# Mutating an antibody Fv against Pectinatus deoxyadenosine/deoxycytidine kinase

Target, deoxyadenosine/deoxycytidine kinase from Pectinatus: MIITVVGICASGKSTLVKGLRNFGYDAHNIAQEHSCVQKLWQKNQPDLLILLDAQLVSVQKRRRPSWTQERIDIQHERLLNARENCNLYIQTDTLSIDQVLTKAIDYIKNYHIIAAN

Starting Fv (heavy chain H:, light chain L:, each numbered sequentially): VH: EVQLVESGGGLVQPGGSLRLSCVASGLDVSEGTMSWVRQAPGKGLEWVSAIKPDHNRNYYSDSVKGRFTISRDSSMNTLYLQMDSLRVEDTAVYFCARRRPATPESWYGNPGALAYWGQGTLVTVSS VL: QSVVTQPPSVSAAPGQKVTISCSGGSFSAGGSSVSWYQQLPGTAPKLLIYDDSYRESGIPDRFSGSKSGTSATLDITGLQTGDEADYYCGTSVFNPFSRVFGGGTKLTVL

Predicted structure:
Amino acid sequence: MIITVVGICASGKSTLVKGLRNFGYDAHNIAQEHSCVQKLWQKNQPDLLILLDAQLVSVQKRRRPSWTQERIDIQHERLLNARENCNLYIQTDTLSIDQVLTKAIDYIKNYHIIAAN
Amino acid sequence: EVQLVESGGGLVQPGGSLRLSCVASGLDVSEGTMSWVRQAPGKGLEWVSAIKPDHNRNYYSDSVKGRFTISRDSSMNTLYLQMDSLRVEDTAVYFCARRRPATPESWYGNPGALAYWGQGTLVTVSS
Amino acid sequence: QSVVTQPPSVSAAPGQKVTISCSGGSFSAGGSSVSWYQQLPGTAPKLLIYDDSYRESGIPDRFSGSKSGTSATLDITGLQTGDEADYYCGTSVFNPFSRVFGGGTKLTVL
Repeated sequence: MIITVVGICASGKSTLVKGLRNFGYDAHNIAQEHSCVQKLWQKNQPDLLILLDAQLVSVQKRRRPSWTQERIDIQHERLLNARENCNLYIQTDTLSIDQVLTKAIDYIKNYHIIAAN
Repeated sequence: EVQLVESGGGLVQPGGSLRLSCVASGLDVSEGTMSWVRQAPGKGLEWVSAIKPDHNRNYYSDSVKGRFTISRDSSMNTLYLQMDSLRVEDTAVYFCARRRPATPESWYGNPGALAYWGQGTLVTVSS
Repeated sequence: QSVVTQPPSVSAAPGQKVTISCSGGSFSAGGSSVSWYQQLPGTAPKLLIYDDSYRESGIPDRFSGSKSGTSATLDITGLQTGDEADYYCGTSVFNPFSRVFGGGTKLTVL
């Protein structure tokens, strides 16, 4: 099962991928937020697409103190196709690293039940 | 202007088959999540099936799994529901629906609301 | 299987306010999203409210939604005879491509 994680800068993609790999999942980060190719996330034909997101205040606190909403809006435009296709959307603003990982693992464990048939 | 027009309903005997069609205009069926929702006479809404843009997963309610198949044809801009092994309890009006798209003004939050609906097509399963 | 519960009917006079409730255990889960639909007699459902409290384009502000705990509500103020319809809430559980609907509430405007 191939898992792809996308999201805006400072949304925690690399941290989630590392956590999922430590649990034995085949997880990958794809830089969809930097690409004008709307379907870049499809490159590895993932079984699951997880989209991580955050609001401006969180992005500024984490890694991008000089960003404005315009920077986030640009990345959201590049993520439009992924937004339509994601199996799981997590807004990380109020969540710890462990909480994001727990949500992803809980979803993955339930996924085969939902997708059977 | 977005329009969804269902067709293919009719009277069928138990165990029979029908294929429903939903022709779209003002949107591309391949670029968003399309759904079937049904309503038995005098009853509430029941979600039946959905197909997402990437084609690698289709979703079905437990009541129709293994009997119904959702599909689409991008060249005809048409959504389909193949219904096999029909039962009396499948009698309903079947609606085609499109999931609300994300916009810059409504990007945050969990998706899933059904923004566009067709008029429905009646399927009657009766001896 | 999630169960989503609505009262079967509510009524109020023109000009008054009505509240339609919707409850389900999954509503307290993080990431849940409640939508509300109006179905006028003989017509298709129409989206009123998405993501708990946001009005769809063209919906008047006398319609409002909220969610708290295991419950969501649709408030309709300034009732009009044209508001007489069935009202449904809908939600997703773990799968944004599926929907679980409540049983519907028939609003009668007396």

All structures and binding effects here are model predictions, and experiments might show something different.

## Trial 1: H:P53S

H:P53, in CDR-H2, rested against target N85. Replacing it with serine improved the modelled interface, and the mutant became the reference, the best design so far. H:S53 hydrogen-bonded to N85, probably helping because a hydroxyl can pair with an asparagine's amide while a proline ring cannot.

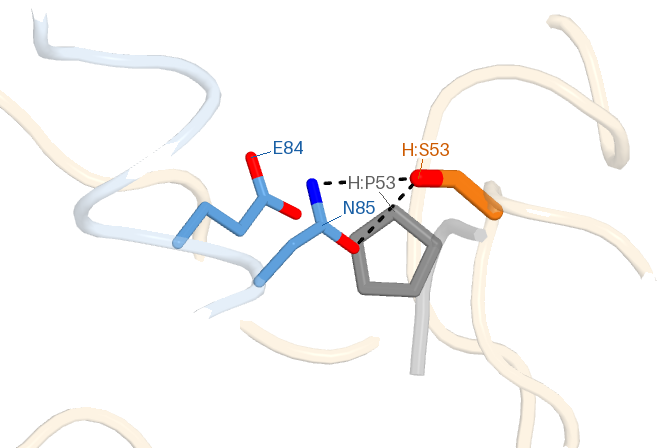
H:P53S beside target E84 and N85, with the old side chain gray, the new one orange and target residues blue. Only one of the repeated predictions is pictured each time, with dashes for its possible hydrogen bonds; the text goes by what most predictions agree on, which may be fewer bonds.

## Trial 2: H:G109T + L:F94N

H:G109, in CDR-H3, made a backbone hydrogen bond to target R83, while L:F94, in CDR-L3, lay against target I114. The predicted effect was positive, and both mutations joined H:P53S in the reference.

H:T109 kept the backbone bond. L:N94 lay against target Y107 instead of I114 and hydrogen-bonded to it through its own backbone. That bond may have helped, or threonine may have stiffened CDR-H3, but neither mutation was tested alone.

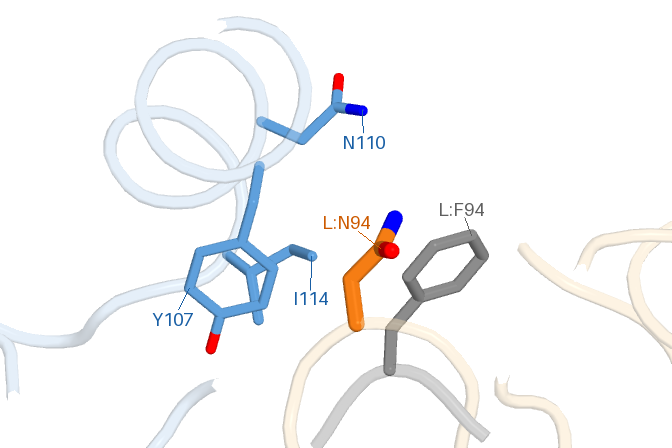
L:F94N with target Y107, N110 and I114.

## Trial 3: H:P104Y + L:P96V

H:P104, in CDR-H3, sat against target L80, and L:P96, in CDR-L3, grazed target C86, N87 and Y107. The calculation strongly disfavored the pair, so the reference stood.

H:Y104 hardly reached L80, and L:V96 had no lasting contact. Although H:R57 gained contact with target Y111, the L:N94 bond to Y107 and the L:F97 contact with target N85 disappeared. Prolines restrict the backbone, so removing them may have loosened both loops.

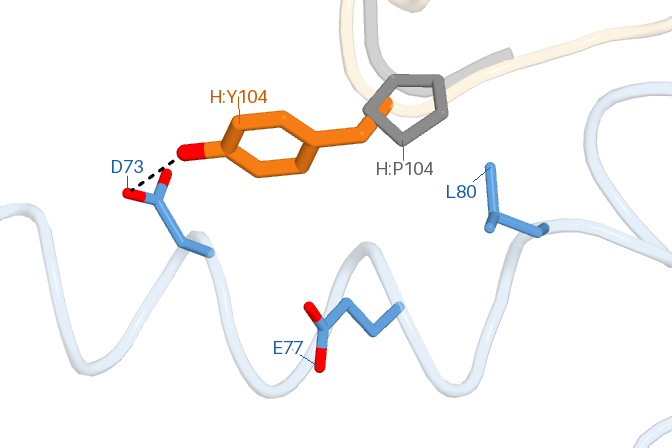
H:P104Y with target D73, E77 and L80.

## Trial 4: H:A102P + L:P96R

H:A102, in CDR-H3, touched target R83 and E84, with a backbone hydrogen bond to E84. L:P96 lay at the edge of the interface. These mutations were expected to hurt and were dropped.

H:P102 touched target L80, R83 and E84 but lost the bond, plausibly because proline has no backbone NH. L:R96 found no steady partner. Also lost were the H:R99 salt bridge to E84 and the contacts of H:P104 with L80 and H:W107 with target Y89.

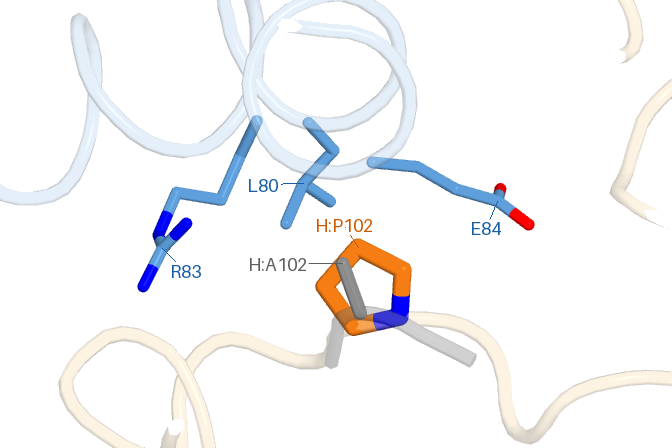
H:A102P with target L80, R83 and E84.

## Trial 5: L:P96R

Here only L:P96, with its faint contacts to target C86, N87 and Y107, was replaced. The modelled interface deteriorated, and proline stayed.

Arginine again made no stable contact, and the H:R99 salt bridge to target E84 vanished. This mutation was thus unfavorable even without H:A102P. Proline probably mattered more for loop shape than for what it touched.

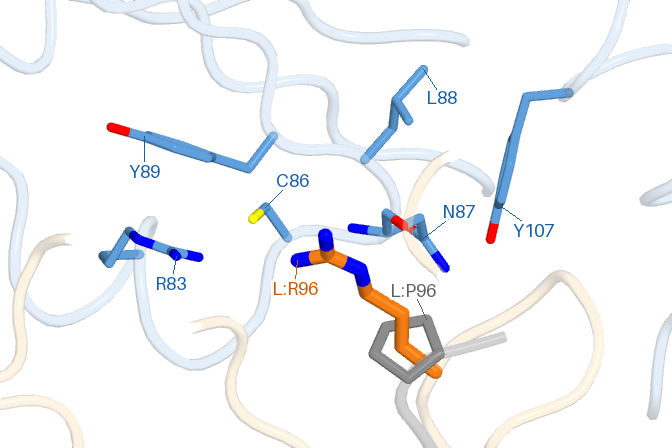
L:P96R with target R83, C86, N87, L88, Y89 and Y107.

## Trial 6: H:A102P + L:F97H

H:A102 held its backbone bond to target E84, and L:F97, in CDR-L3, leaned on target N85. The predicted effect was negative, leaving the reference in place.

Proline again lost the bond, and the smaller, more polar L:H97 only skimmed target E84, N85 and C86. H:R98 replaced H:R99 in the salt bridge to E84. H:R57 reached target Y111, but H:D54 left target Q42 and H:P104 left target L80. Either mutation could have been responsible.

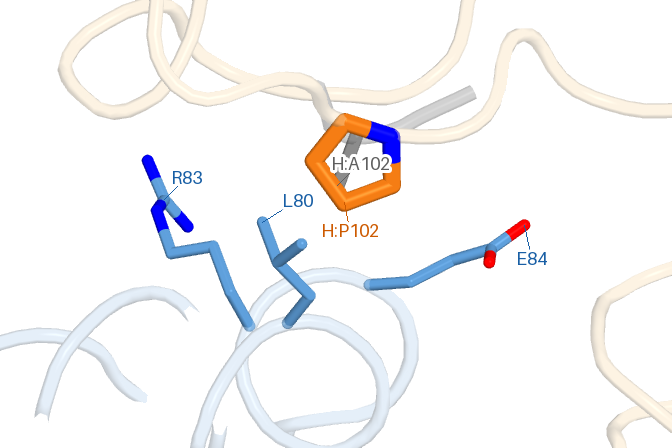
H:A102P near target L80, R83 and E84.

## Trial 7: L:N95D

L:N95, in CDR-L3, just brushed target I114. Aspartate had an essentially neutral predicted effect and was not kept. It brushed target Y107 instead, suggesting that this position was too peripheral for the added charge to matter.

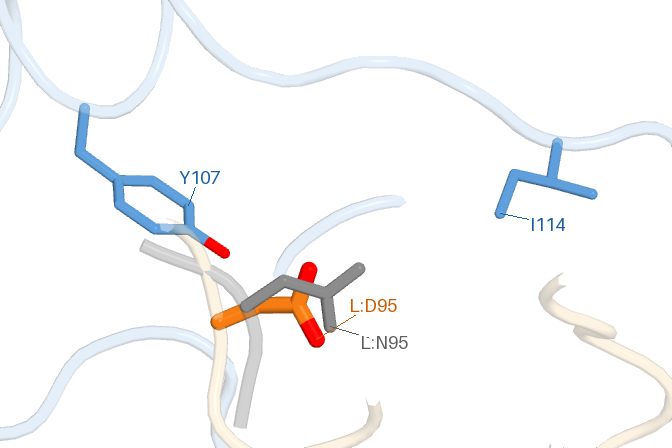
L:N95D with target Y107 and I114.

## Trial 8: H:W107F + L:N95D

H:W107, in CDR-H3, nestled among target L51, H76, L79, L80, R83 and Y89. It hydrogen-bonded to target D53, H76 and Y89, and through its backbone to R83. L:N95 was marginal to the interface. The calculation showed no clear preference, so the reference was retained.

H:F107 occupied the same pocket and kept only the backbone bond, while L:D95 again grazed target Y107. H:Y108 shifted from target Q91 to H76, and L:N94 lost its bond to Y107. Since L:N95D alone was neutral, filling the pocket with an aromatic ring seemed more important than tryptophan's side-chain hydrogen bonding.

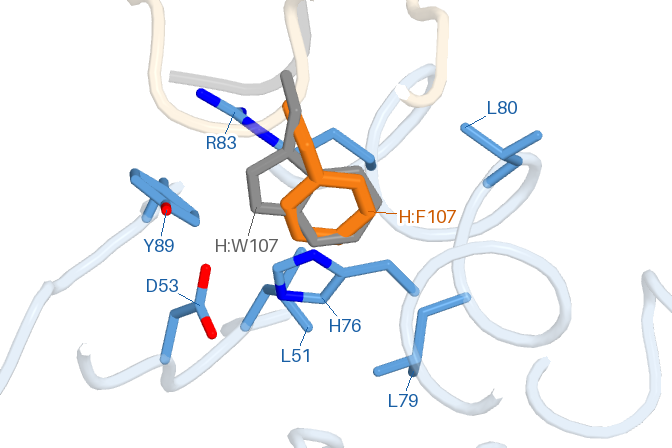
H:W107F among target L51, D53, H76, L79, L80, R83 and Y89.

## Trial 9: H:R57K

H:R57, in CDR-H2, formed a salt bridge with target D47. With lysine, the modelled interface was about as good, and the reference did not change.

H:K57 lost the bridge and only lightly touched target Y111 and A116, while H:D54 lost contact with target Q42. The bridge may have been worth little, as is common where water competes for the charges.

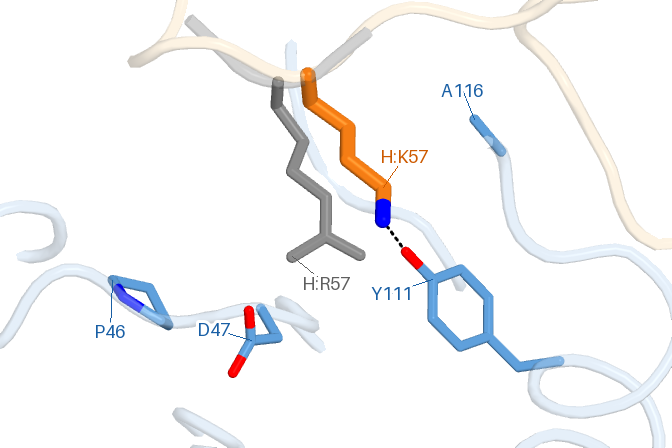
H:R57K with target P46, D47, Y111 and A116.

## Trial 10: H:K52R + L:N94L

H:K52, in CDR-H2, lay against target N85 and hydrogen-bonded to its backbone. L:N94 touched and bonded to target Y107. The pair was expected neither to help nor to hurt and was set aside.

H:R52 made only glancing contacts around N85. L:L94 kept the backbone bond to Y107, which evidently did not require asparagine, and lay against target N110 and I114. H:W107 gained packing with target D53, but H:R99 lost its bridge to target E84 and H:A102 left target R83. Gains and losses may have cancelled.

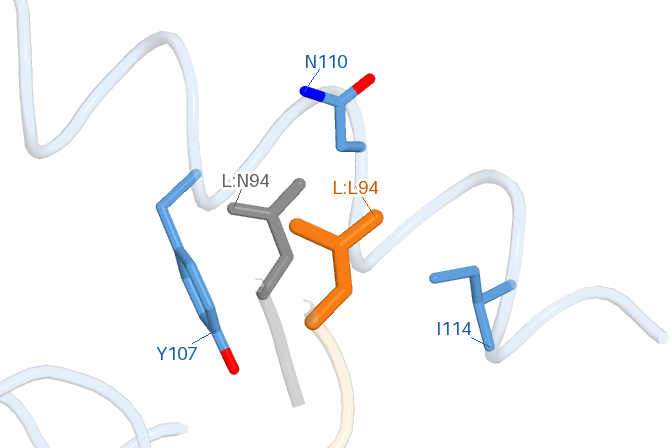
L:N94L with target Y107, N110 and I114.

## Trial 11: H:Y108W + L:N94K

H:Y108, in CDR-H3, rested on target Q91, and L:N94 on target Y107, with its backbone bond. The calculation disfavored this combination, and it was discarded.

H:W108 spread over target D53, Q55, H76 and Q91, while L:K94 touched target I114 and lost the Y107 bond. H:W107 traded packing on target Y89 for D53, and target E84 lost both the H:R99 bridge and the H:A102 bond. The larger ring may have displaced CDR-H3, though lysine's share was not isolated.

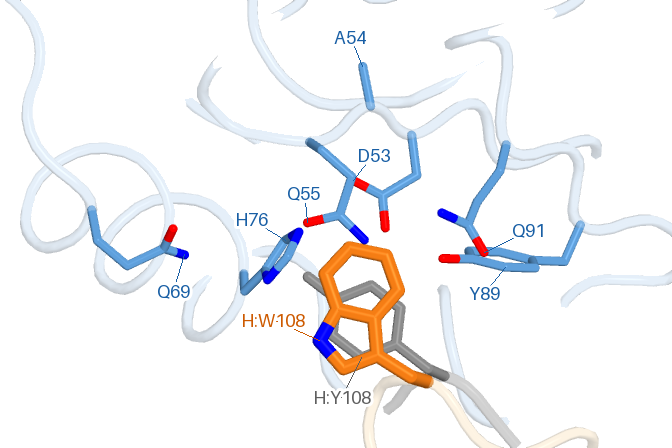
H:Y108W with target D53, A54, Q55, Q69, H76, Y89 and Q91.

## Trial 12: H:K52R + H:A102P

H:K52 bonded to the backbone of target N85, and H:A102 used its own backbone to bind target E84. The modelled interface deteriorated, so neither mutation was adopted.

H:R52 kept the N85 bond and added one to target N87. However, H:P102 lacked the E84 bond, H:R98 again took over the bridge from H:R99, and L:N94 lost its bond to target Y107. Every design with H:A102P fared worse, which cast suspicion on proline, although it was never tried alone.

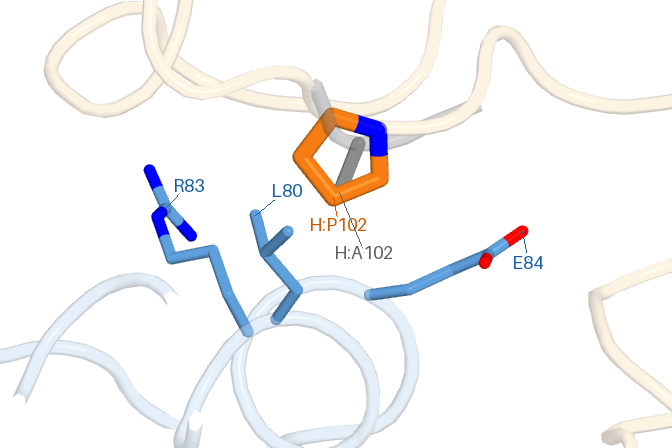
H:A102P beside target L80, R83 and E84.

## Trial 13: H:E31R + H:T103G

H:E31, in CDR-H1, lightly touched target K39 and E84, while H:T103, in CDR-H3, grazed target L80. The predicted effect was strongly negative, and the reference stood.

The complex could not be modelled reliably, so contacts offered no explanation. Charge reversal near K39 or a more flexible CDR-H3 were only possibilities.

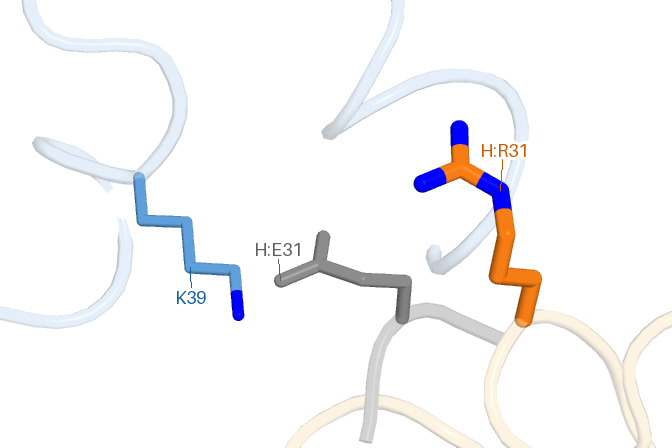
H:E31R with target K39.

## Trial 14: H:T33G + L:F97L

H:T33, in CDR-H1, had slight contact with target E84, and L:F97 lay against target N85. The pair was expected to hurt and was not carried forward.

Neither new residue held a steady contact. H:W107 gained packing with target D53, but the H:R99 bridge to E84 and the H:A102 contact with target R83 were lost. The smaller side chains may have left this part of the interface unsupported.

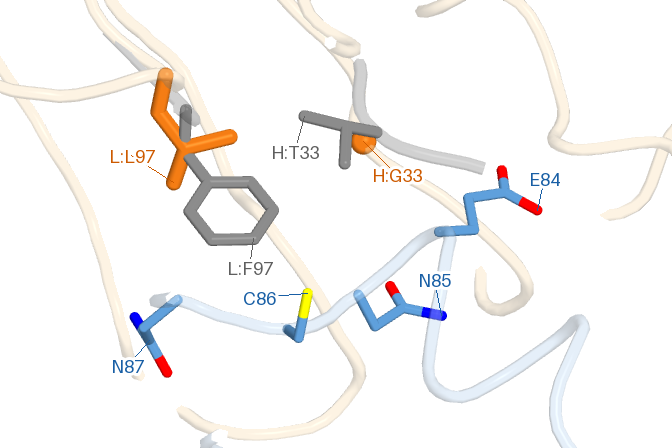
L:F97L and H:T33G with target E84, N85, C86 and N87.

## Trial 15: H:K52Q + H:D54Y

H:K52 bonded to the backbone of target N85, while H:D54, also in CDR-H2, touched target W41, Q42 and N85. The predicted effect was roughly neutral, and the reference was kept.

H:Q52 preserved that bond and added another to N85. H:Y54 extended to target Q45 and P46, bonding to the P46 backbone and, through its own backbone, to N85. H:R57 also bonded to the P46 backbone. The contacts did not explain why this richer network brought no predicted gain.

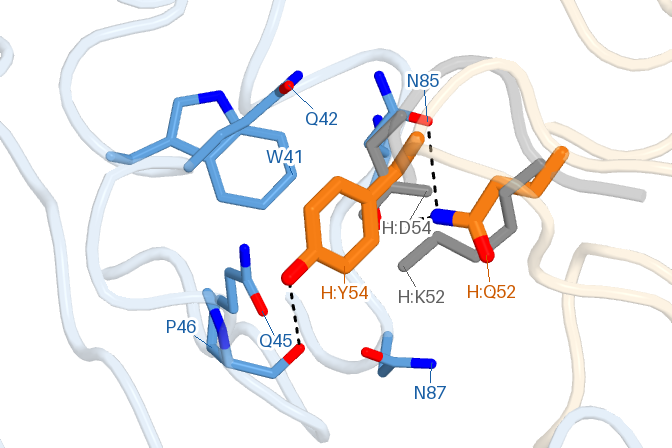
H:D54Y and H:K52Q with target W41, Q42, Q45, P46, N85 and N87.

## The resulting design

The best design carried H:P53S + H:G109T + L:F94N. The calculation strongly favored it over the start, and its interface was modelled with confidence.

Its sequence: VH: EVQLVESGGGLVQPGGSLRLSCVASGLDVSEGTMSWVRQAPGKGLEWVSAIKSDHNRNYYSDSVKGRFTISRDSSMNTLYLQMDSLRVEDTAVYFCARRRPATPESWYTNPGALAYWGQGTLVTVSS VL: QSVVTQPPSVSAAPGQKVTISCSGGSFSAGGSSVSWYQQLPGTAPKLLIYDDSYRESGIPDRFSGSKSGTSATLDITGLQTGDEADYYCGTSVNNPFSRVFGGGTKLTVL

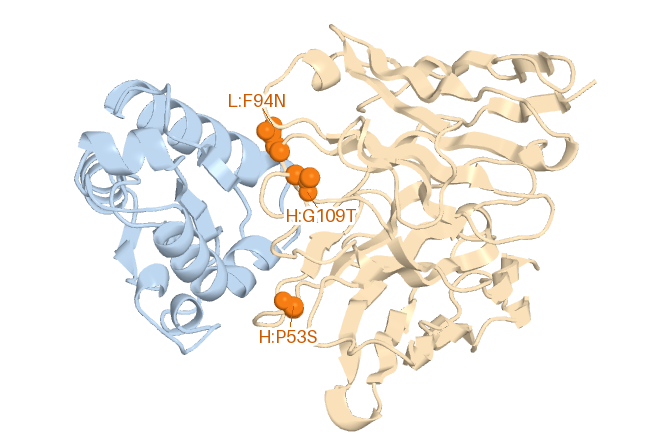
The whole final complex, with the target pale blue, the binder pale orange and side chains that differ from the start as orange spheres.

## What this target wants from a binder

The predictions favored an interface centered on target R83, E84 and N85. R83 bonded to the backbones of H:W107 and H:T109, and E84 paired with arginine at H:99 and the backbone of alanine at H:102. N85 suited a small hydroxyl at H:53, a hydrogen-bond donor at H:52 and phenylalanine at L:97. The neighboring pocket, lined by target L51, L79, L80 and Y89, accepted tryptophan or phenylalanine at H:107. At L:94, asparagine and leucine both allowed a backbone bond to target Y107.

The calculations argued against arginine at L:96 and, less directly, against introducing proline at H:102, removing it at H:104, or shrinking L:F97. H:E31R + H:T103G was also a pairing to avoid. Loss of the H:R99 salt bridge accompanied most setbacks, though also one neutral trial. Extra contacts alone did not ensure better predicted binding, and preserving the loop arrangement around target E84 and N85 appeared to matter more.